# Fitting a helical minibinder to a DUF6285 domain

A helical protein surface that mixes oily side chains with charged and polar ones poses a chemical problem: a binder must shield the oily groups from water without burying a charge that has no partner. The target here is a DUF6285 domain-containing protein from Gammaproteobacteria.

Target sequence: MYSAPPHAQEMISALSRFIRNDVIPQLQPYQQFQSKVAINLLEILRREFHSRGEISERQRQRLQRILDSEVDDLAQLNSQLLDKLRGGDVTCTDMLVKRHIQQSLEENLSISNPRWLEPY

Starting binder, 71 residues: MKDEIEEYLELAFNWDEFMKRLLKRIDKDVSTKKIEDEIVIFLESLVNGRVDLKTAKRILKKIEEIKKKRK

In silico complex, binder last:
């Protein structure tokens, strides 16, 4: 991840503001709509760069606890949980599994659509 | 007919709707077969890390089949 100042999230924010404030007002309505969609994609990327590392660490730690595993690779941990669920070794009624799935959904939605998660 | 951006946006919207729906249901009915199928779909997406367009269309098809069975 690019870590020198300015950070990737700050550069994406500056680009979004420039497009929103300086470019979009000069465009025709059709182009304005498409540009607002592009800004939404940039905002998703901004949140990804800001939060993905921390989110992945939390997901890894929860999976290691559930699986009693020292594996570090998140994709392998997810594959192990998937295999156990398909095989019947683990069920969705296990409170650790249930809580992990809930938290993983909230974490992914916090990147893709954080306004939906906000109360009211 | 549709360009790549429009297909990606449609996929992203449907994926968000899938996640929203699953999150709402998981508190109330995690033991049913339908909830387990949706959890498996979600976990498959996490294993793949990124979903190419062909895989995304397959997953969306599974989601639509689950919705039709539910009524």
């Amino acid at each position: 991840m690019y870590s020198a100042p300015p950070h990737a999230q700050e550069m994406i924010s500056a680009l979004s503001r420039f497009i929103r404030n300086d470019v979009i007002p000069q465009l025709q309505p059709y182009q304005q709509f498409q540009s607002k969609v592009a800004i939404n994609l940039l905002e998703i990327l901004r949140r990804e760069f800001h939060s993905r590392g921390e989110i992945s660490e939390r997901q890894r730690q929860r999976l290691q606890r559930i699986l009693d595993s020292e594996v570090d690779d998140l994709a392998q941990l997810n594959s192990q949980l998937l295999d156990k669920l398909r095989g019947g070794d683990v069920t969705c009624t296990d409170m650790l599994v249930k809580r992990h799935i809930q938290q993983s959904l909230e974490e992914n939605l916090s990147i893709s659509n954080p306004r939906w998660l906000e109360p009211y | 007919m549709k360009d790549e951006i429009e297909e990606y946006l449609e996929l992203a919207f449907n994926w968000d709707e899938f996640m929203k729906r699953l999150l709402k249901r998981i508190d109330k009915d995690v033991s049913t077969k339908k909830i387990e199928d949706e959890i498996v779909i979600f976990l498959e997406s996490l294993v793949n890390g990124r979903v190419d367009l062909k895989t995304a269309k397959r997953i969306l098809k599974k989601i639509e089949e689950i919705k039709k069975k539910r009524k």

All structures and binding effects below come from computation, not from measurement. Each candidate is made from, and compared with, the template, meaning the best design so far. Changes are always in the binder.

## The central faces of both helices

Problem: What follows from K to R at position 20 and L to E at position 23?

Solution: The candidate is expected to be a much weaker binder, and the template stays. Binder K20 lies against target L109 and W116, and binder L23 against target Q102, L105, E106 and W116. No reliable pose emerges afterward, plausibly because the glutamate is partly buried beside another acid.

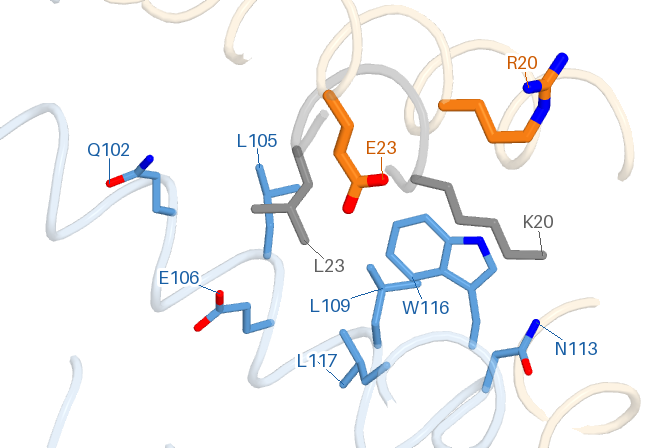
Changes L to E at position 23 and K to R at position 20 are overlaid on the template's pose, with old side chains gray, new ones orange, and target residues including L105, E106 and W116 blue. Each close-up shows one of several predicted models, with close polar atoms joined by dashes; the description keeps to bonds found in a majority of the models.

Problem: How do S to N at position 31, E to A at position 44 and L to H at position 46 fare?

Solution: Affinity is expected to stay about the same, so none is kept. Position 44 loses its salt bridge to target R86, while position 46 trades packing against target N78 for a hydrogen bond to N108. These effects may cancel. Position 31 has no lasting contact either way.

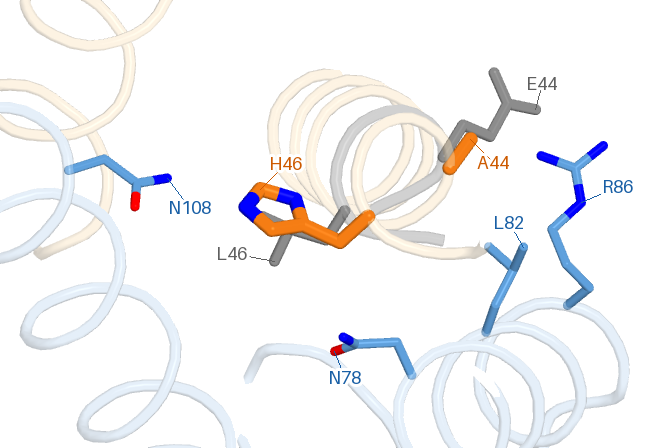
Changes L to H at position 46 and E to A at position 44 appear with target N78, R86 and N108.

Problem: What about L to E at position 22 with D to P at position 27?

Solution: This pair is expected to reduce affinity sharply and is dropped. Binder L22 touches target L105, and binder D27 hydrogen-bonds to target Q102, but the candidate cannot be placed reliably. Charge beside a leucine, a proline disrupting helix 1, or both could be responsible.

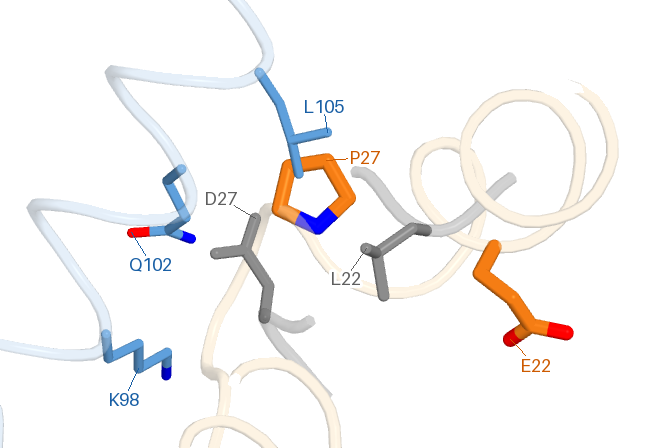
Changes D to P at position 27 and L to E at position 22 are overlaid on the template's pose near target Q102 and L105.

Problem: What comes of M to T at position 19, E to W at position 36 and L to W at position 43?

Solution: A much weaker binder is expected, with no dependable pose, and the template stands. Binder M19 meets target L105, N108 and L109, whereas binder E36 only grazes target C92. Binder L43 nestles among target L81, L82 and I101, where tryptophan may be too bulky.

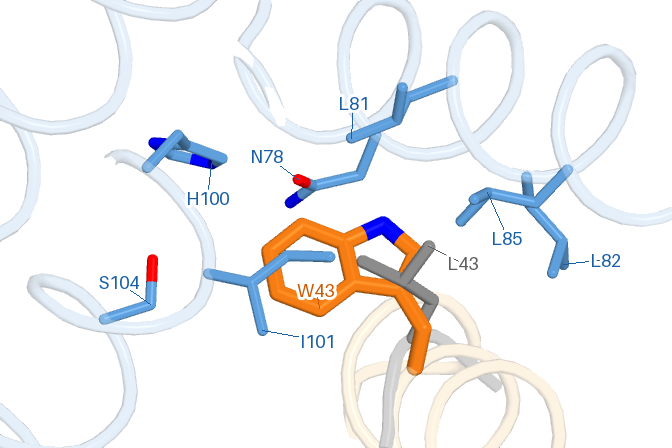
The change L to W at position 43 appears among target L81, L82 and I101.

Problem: How do L to E at position 23, I to V at position 26 and E to A at position 44 act together?

Solution: They are expected to reduce affinity greatly and are discarded. Binder I26 normally rests on target K98, I101 and Q102, but the pose becomes uncertain. Alanine at position 44 is tolerated in an earlier candidate, so suspicion falls mainly on the recurring glutamate at position 23.

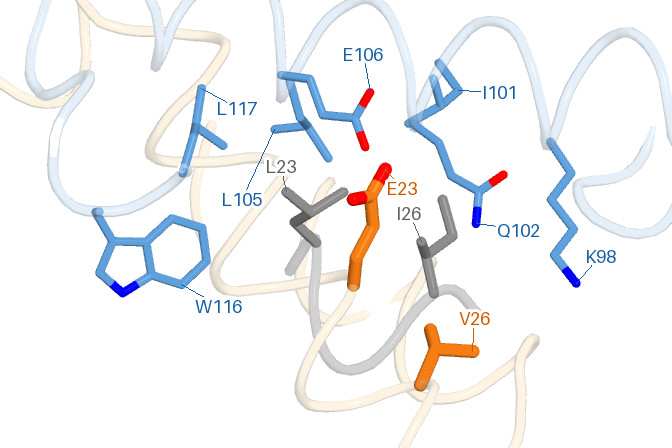
Changes L to E at position 23 and I to V at position 26 are overlaid on the template's pose near target I101, Q102 and L105.

Problem: What results from S to H at position 31, F to R at position 42 and L to I at position 46?

Solution: This candidate is expected to be a far weaker binder and is set aside. Binder F42 covers target S104 and L105. Replacing that ring with a charge may explain why no convincing pose remains, though the change is not tested alone.

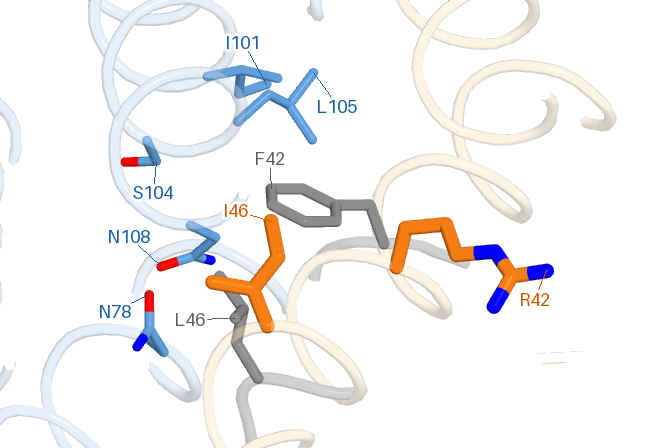
Changes L to I at position 46 and F to R at position 42 appear with target N78, S104 and L105.

## Helix 1 and the connecting loop

Problem: What do L to E at position 9 and D to R at position 27 do?

Solution: They are expected to enhance affinity, and both enter the template. Position 27 exchanges its hydrogen bond to target Q102 for a salt bridge with E106, which arginine's length and positive charge probably suit. Position 9 keeps target V37 but loses L41, and binder D3 gains a hydrogen bond to target Q34.

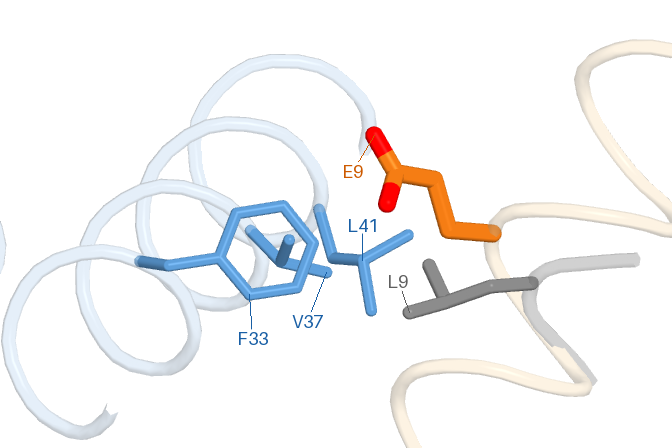
The change L to E at position 9 appears with target F33, V37 and L41.

Problem: What about K to F at position 20 with L to V at position 23?

Solution: Expected affinity is essentially unchanged, and the template stays. Position 20 still touches target W116. The valine keeps target L105 and E106 but loses Q102 and W116, suggesting that a smaller nonpolar residue can serve here.

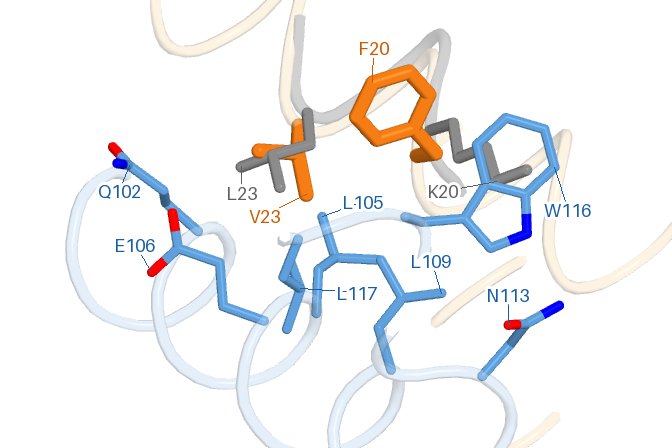
Changes L to V at position 23 and K to F at position 20 appear with target L105, E106 and W116.

Problem: How do I to L at position 26, S to L at position 31 and V to K at position 40 fare?

Solution: The candidate is expected to be a stronger binder and becomes the template. Previously idle, position 31 now reaches target C92, T93 and K98. Position 40 adds target L85 and R86 to L82, while position 26 keeps target I101 and Q102 but loses K98. Broader packing may account for the gain.

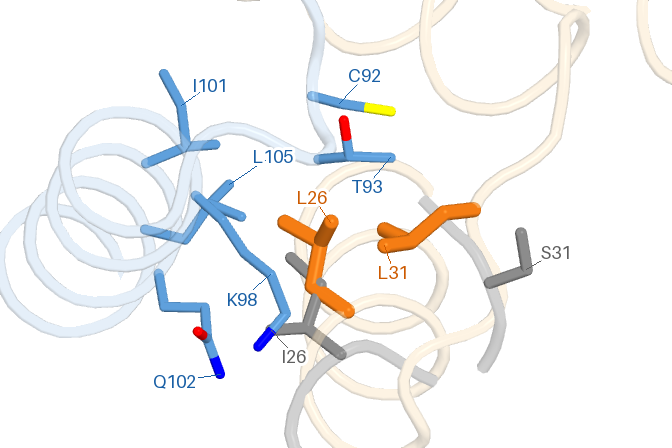
Changes I to L at position 26 and S to L at position 31 appear with target C92, T93 and I101.

## The flanks and the middle of the interface

Problem: What follows from I to A at position 5, S to V at position 45 and V to I at position 47?

Solution: These changes are expected to reduce affinity and are not kept. Alanine gives up binder I5's packing against target V37, A38 and L41. That loss probably outweighs position 47's added contact with target L82. Position 45 stays unengaged.

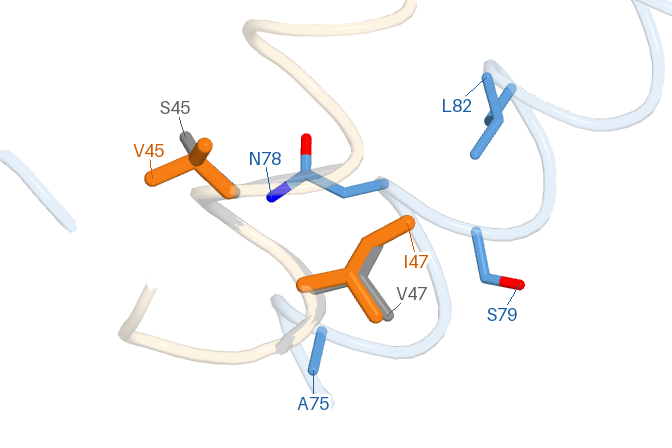
Changes V to I at position 47 and S to V at position 45 appear with target N78, S79 and L82.

Problem: What comes of L to Q at position 22, T to V at position 32 and E to R at position 36?

Solution: A far weaker binder is expected, so the template holds. Binder T32 skims target C92, and binder E36 leans on target T91 and C92. With no trustworthy new pose the cause is unclear, but a polar group again replaces the leucine facing target L105.

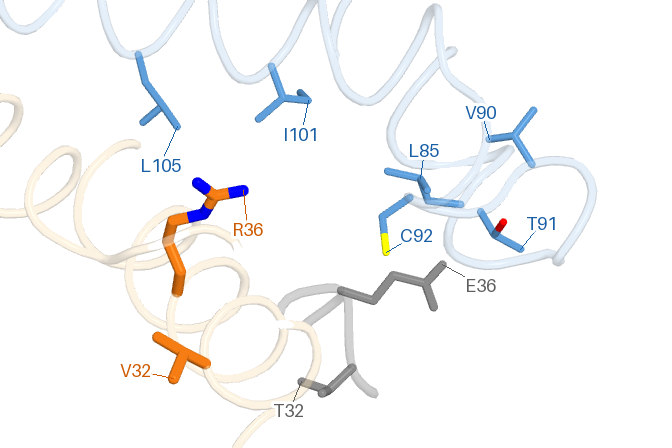
Changes E to R at position 36 and T to V at position 32 are overlaid on the template's pose near target T91 and C92.

Problem: What do D to N at position 3, L to F at position 22 and I to P at position 39 do?

Solution: Together they are expected to reduce affinity severely and are dropped. The pose is unresolved. Proline may distort helix 2 where binder I39 meets target I101, and phenylalanine, though nonpolar, may crowd target L105.

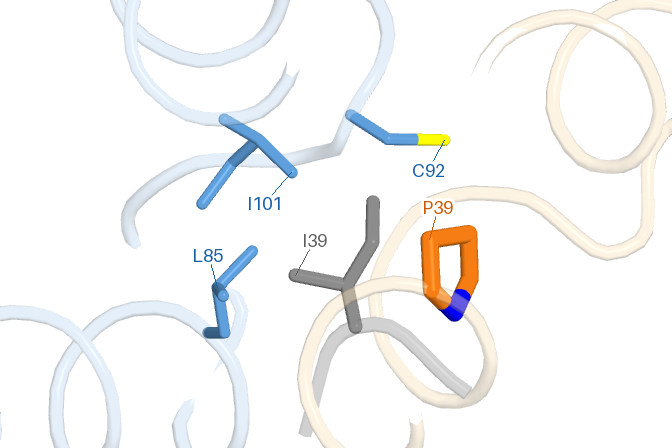
The change I to P at position 39 is overlaid on the template's pose near target L85, C92 and I101.

Problem: How do L to V at position 11, E to K at position 17 and V to I at position 47 act together?

Solution: They are expected to enhance affinity, and all carry forward. Binder K17 and F13 now meet target W116, while binder L23 and K24 release it. Position 11 remains off the interface. Position 47 adds target L82, as it does in a rejected candidate, so the rearrangement around the tryptophan may matter more.

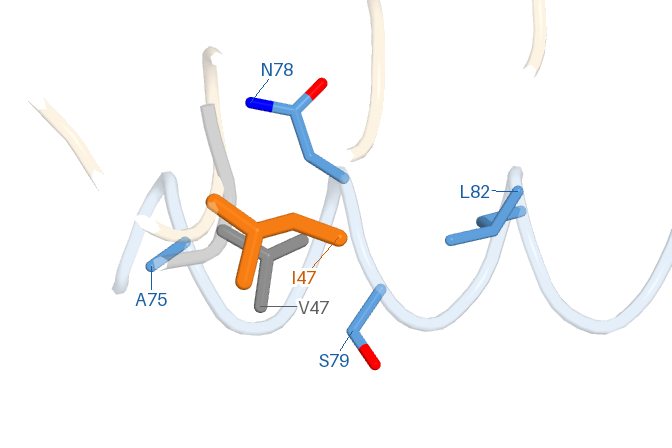
The change V to I at position 47 appears with target N78, S79 and L82.

Problem: What results from D to S at position 16, K to R at position 20 and D to G at position 29?

Solution: A stronger binder is expected, and it becomes the template. Serine keeps the hydrogen bond to target S112 and contact with W116 but loses L109 and N113. Arginine stays against target W116, glycine forfeits a salt bridge to target K98, and binder E9 picks up target L41. These contacts do not readily explain the gain.

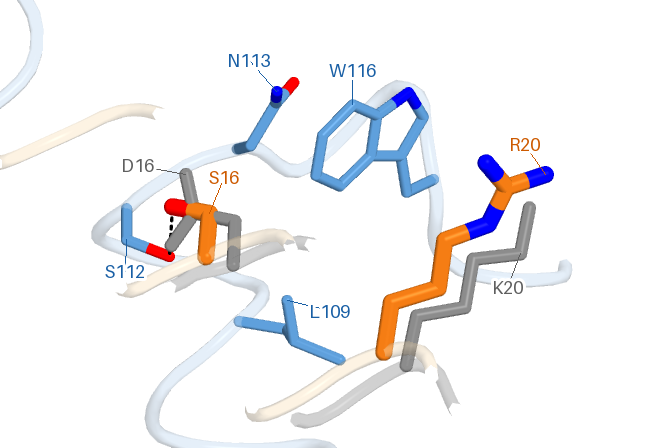
Changes D to S at position 16 and K to R at position 20 appear with target S112 and W116.

## Around target E106 and R86

Problem: What about L to R at position 22, R to Y at position 27 and E to P at position 44?

Solution: The candidate is expected to be a much weaker binder and is discarded. It has no settled pose and lacks the charges that pair with target E106 and R86. Arginine beside target L105 and proline within helix 2 could also contribute.

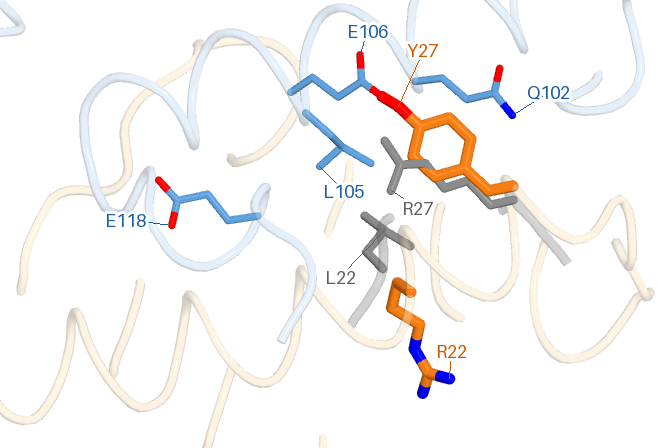
Changes R to Y at position 27 and L to R at position 22 appear with target L105 and E106.

Problem: How do E to Y at position 6, R to F at position 27 and G to A at position 29 fare?

Solution: They are expected to reduce affinity steeply, and the template stays. Binder E6 hydrogen-bonds to target Y30, binder R27 pairs with target E106, and binder G29 merely brushes target K98. Disturbing the polar links may be why the candidate finds no clear placement.

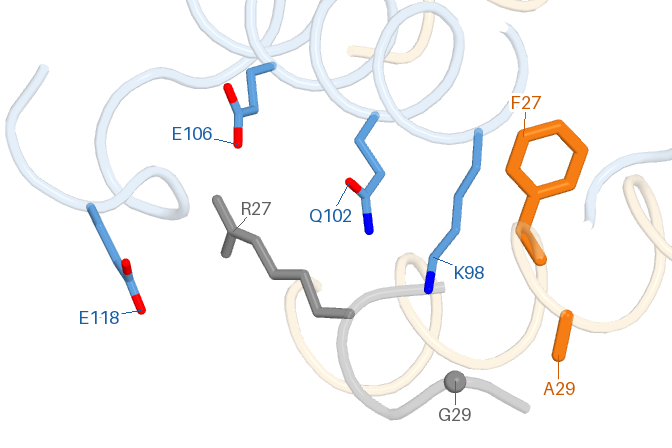
Changes R to F at position 27 and G to A at position 29 are overlaid on the template's pose near target K98 and E106.

Problem: What follows from I to V at position 39, K to E at position 40 and V to E at position 51?

Solution: This candidate is expected to be a weaker binder and is not kept. Position 39 retains target C92 and I101, position 40 gains a salt bridge to target R86, and position 51 stays free. However, binder L31 leaves target C92 and binder R50 loses its bridge to target E48, perhaps outweighing the new pairing.

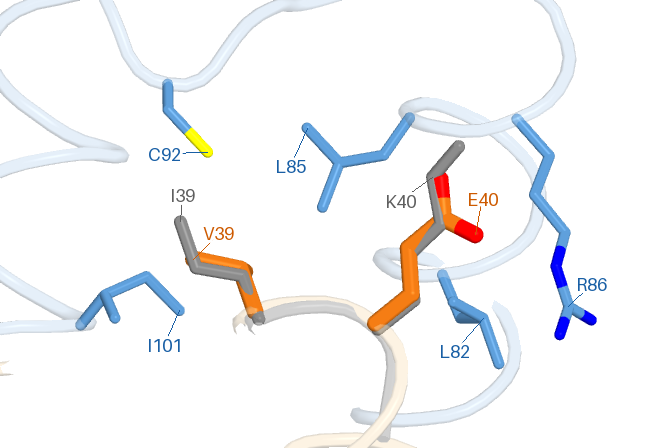
Changes I to V at position 39 and K to E at position 40 appear with target R86, C92 and I101.

Problem: What comes of R to W at position 20, R to F at position 27 and L to F at position 43?

Solution: A far weaker binder is expected, without a credible pose, and the template stands. Position 27 can no longer form a salt bridge with target E106. Rings may also fit poorly where binder R20 meets target W116 and binder L43 meets target L81 and L82.

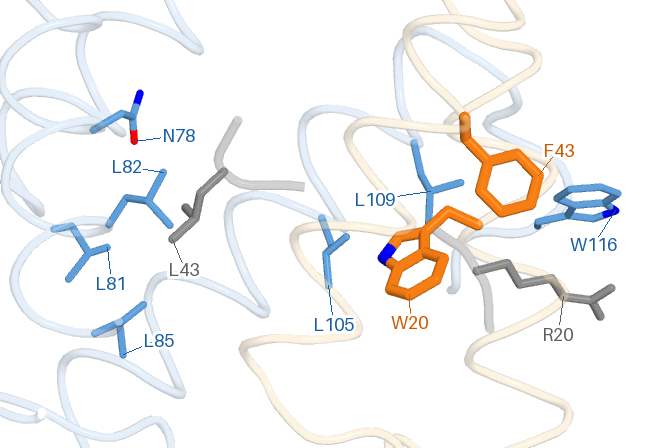
Changes L to F at position 43 and R to W at position 20 are overlaid on the template's pose near target L81, L82 and W116.

## The whole interface

The best design is the template completed by the changes at positions 16, 20 and 29. It has a confidently predicted interface and is expected to be a much stronger binder than the start.

Final sequence: MKDEIEEYEEVAFNWSKFMRRLLKRLRKGVLTKKIEDEIKIFLESLINGRVDLKTAKRILKKIEEIKKKRK

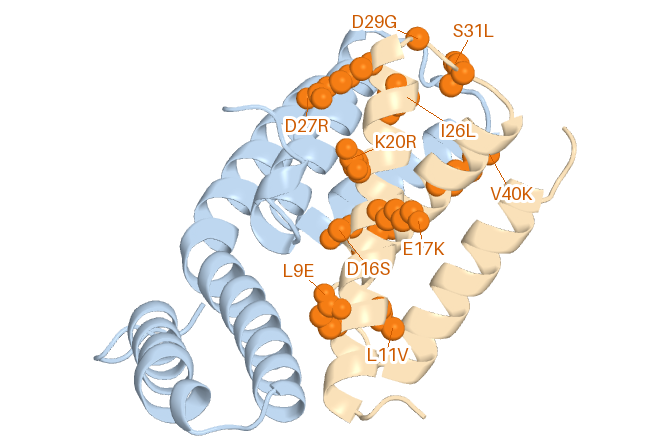
The final complex shows the target in pale blue and the binder in pale orange, with side chains that differ from the start as orange spheres.

The predictions favor a nonpolar center: binder M19, L22, L23 and F42 around target L105, binder L26 and I39 against target I101, and binder L43 on target L81 and L82. Binder I5 and L31 extend this packing outward, while binder F13, K17 and R20 offer target W116 a ring and long side chains.

Around that center, they favor matched polar partners: binder R27, E44 and R50 with target E106, R86 and E48 respectively, and binder D3, E6 and S16 hydrogen-bonded to target Q34, Y30 and S112.

They disfavor charge at binder positions 22, 23 and 42, aromatic rings at 22, 27 and 43, a shortened side chain at 5, and proline in either helix. Because every candidate combines changes, each of these preferences remains an inference.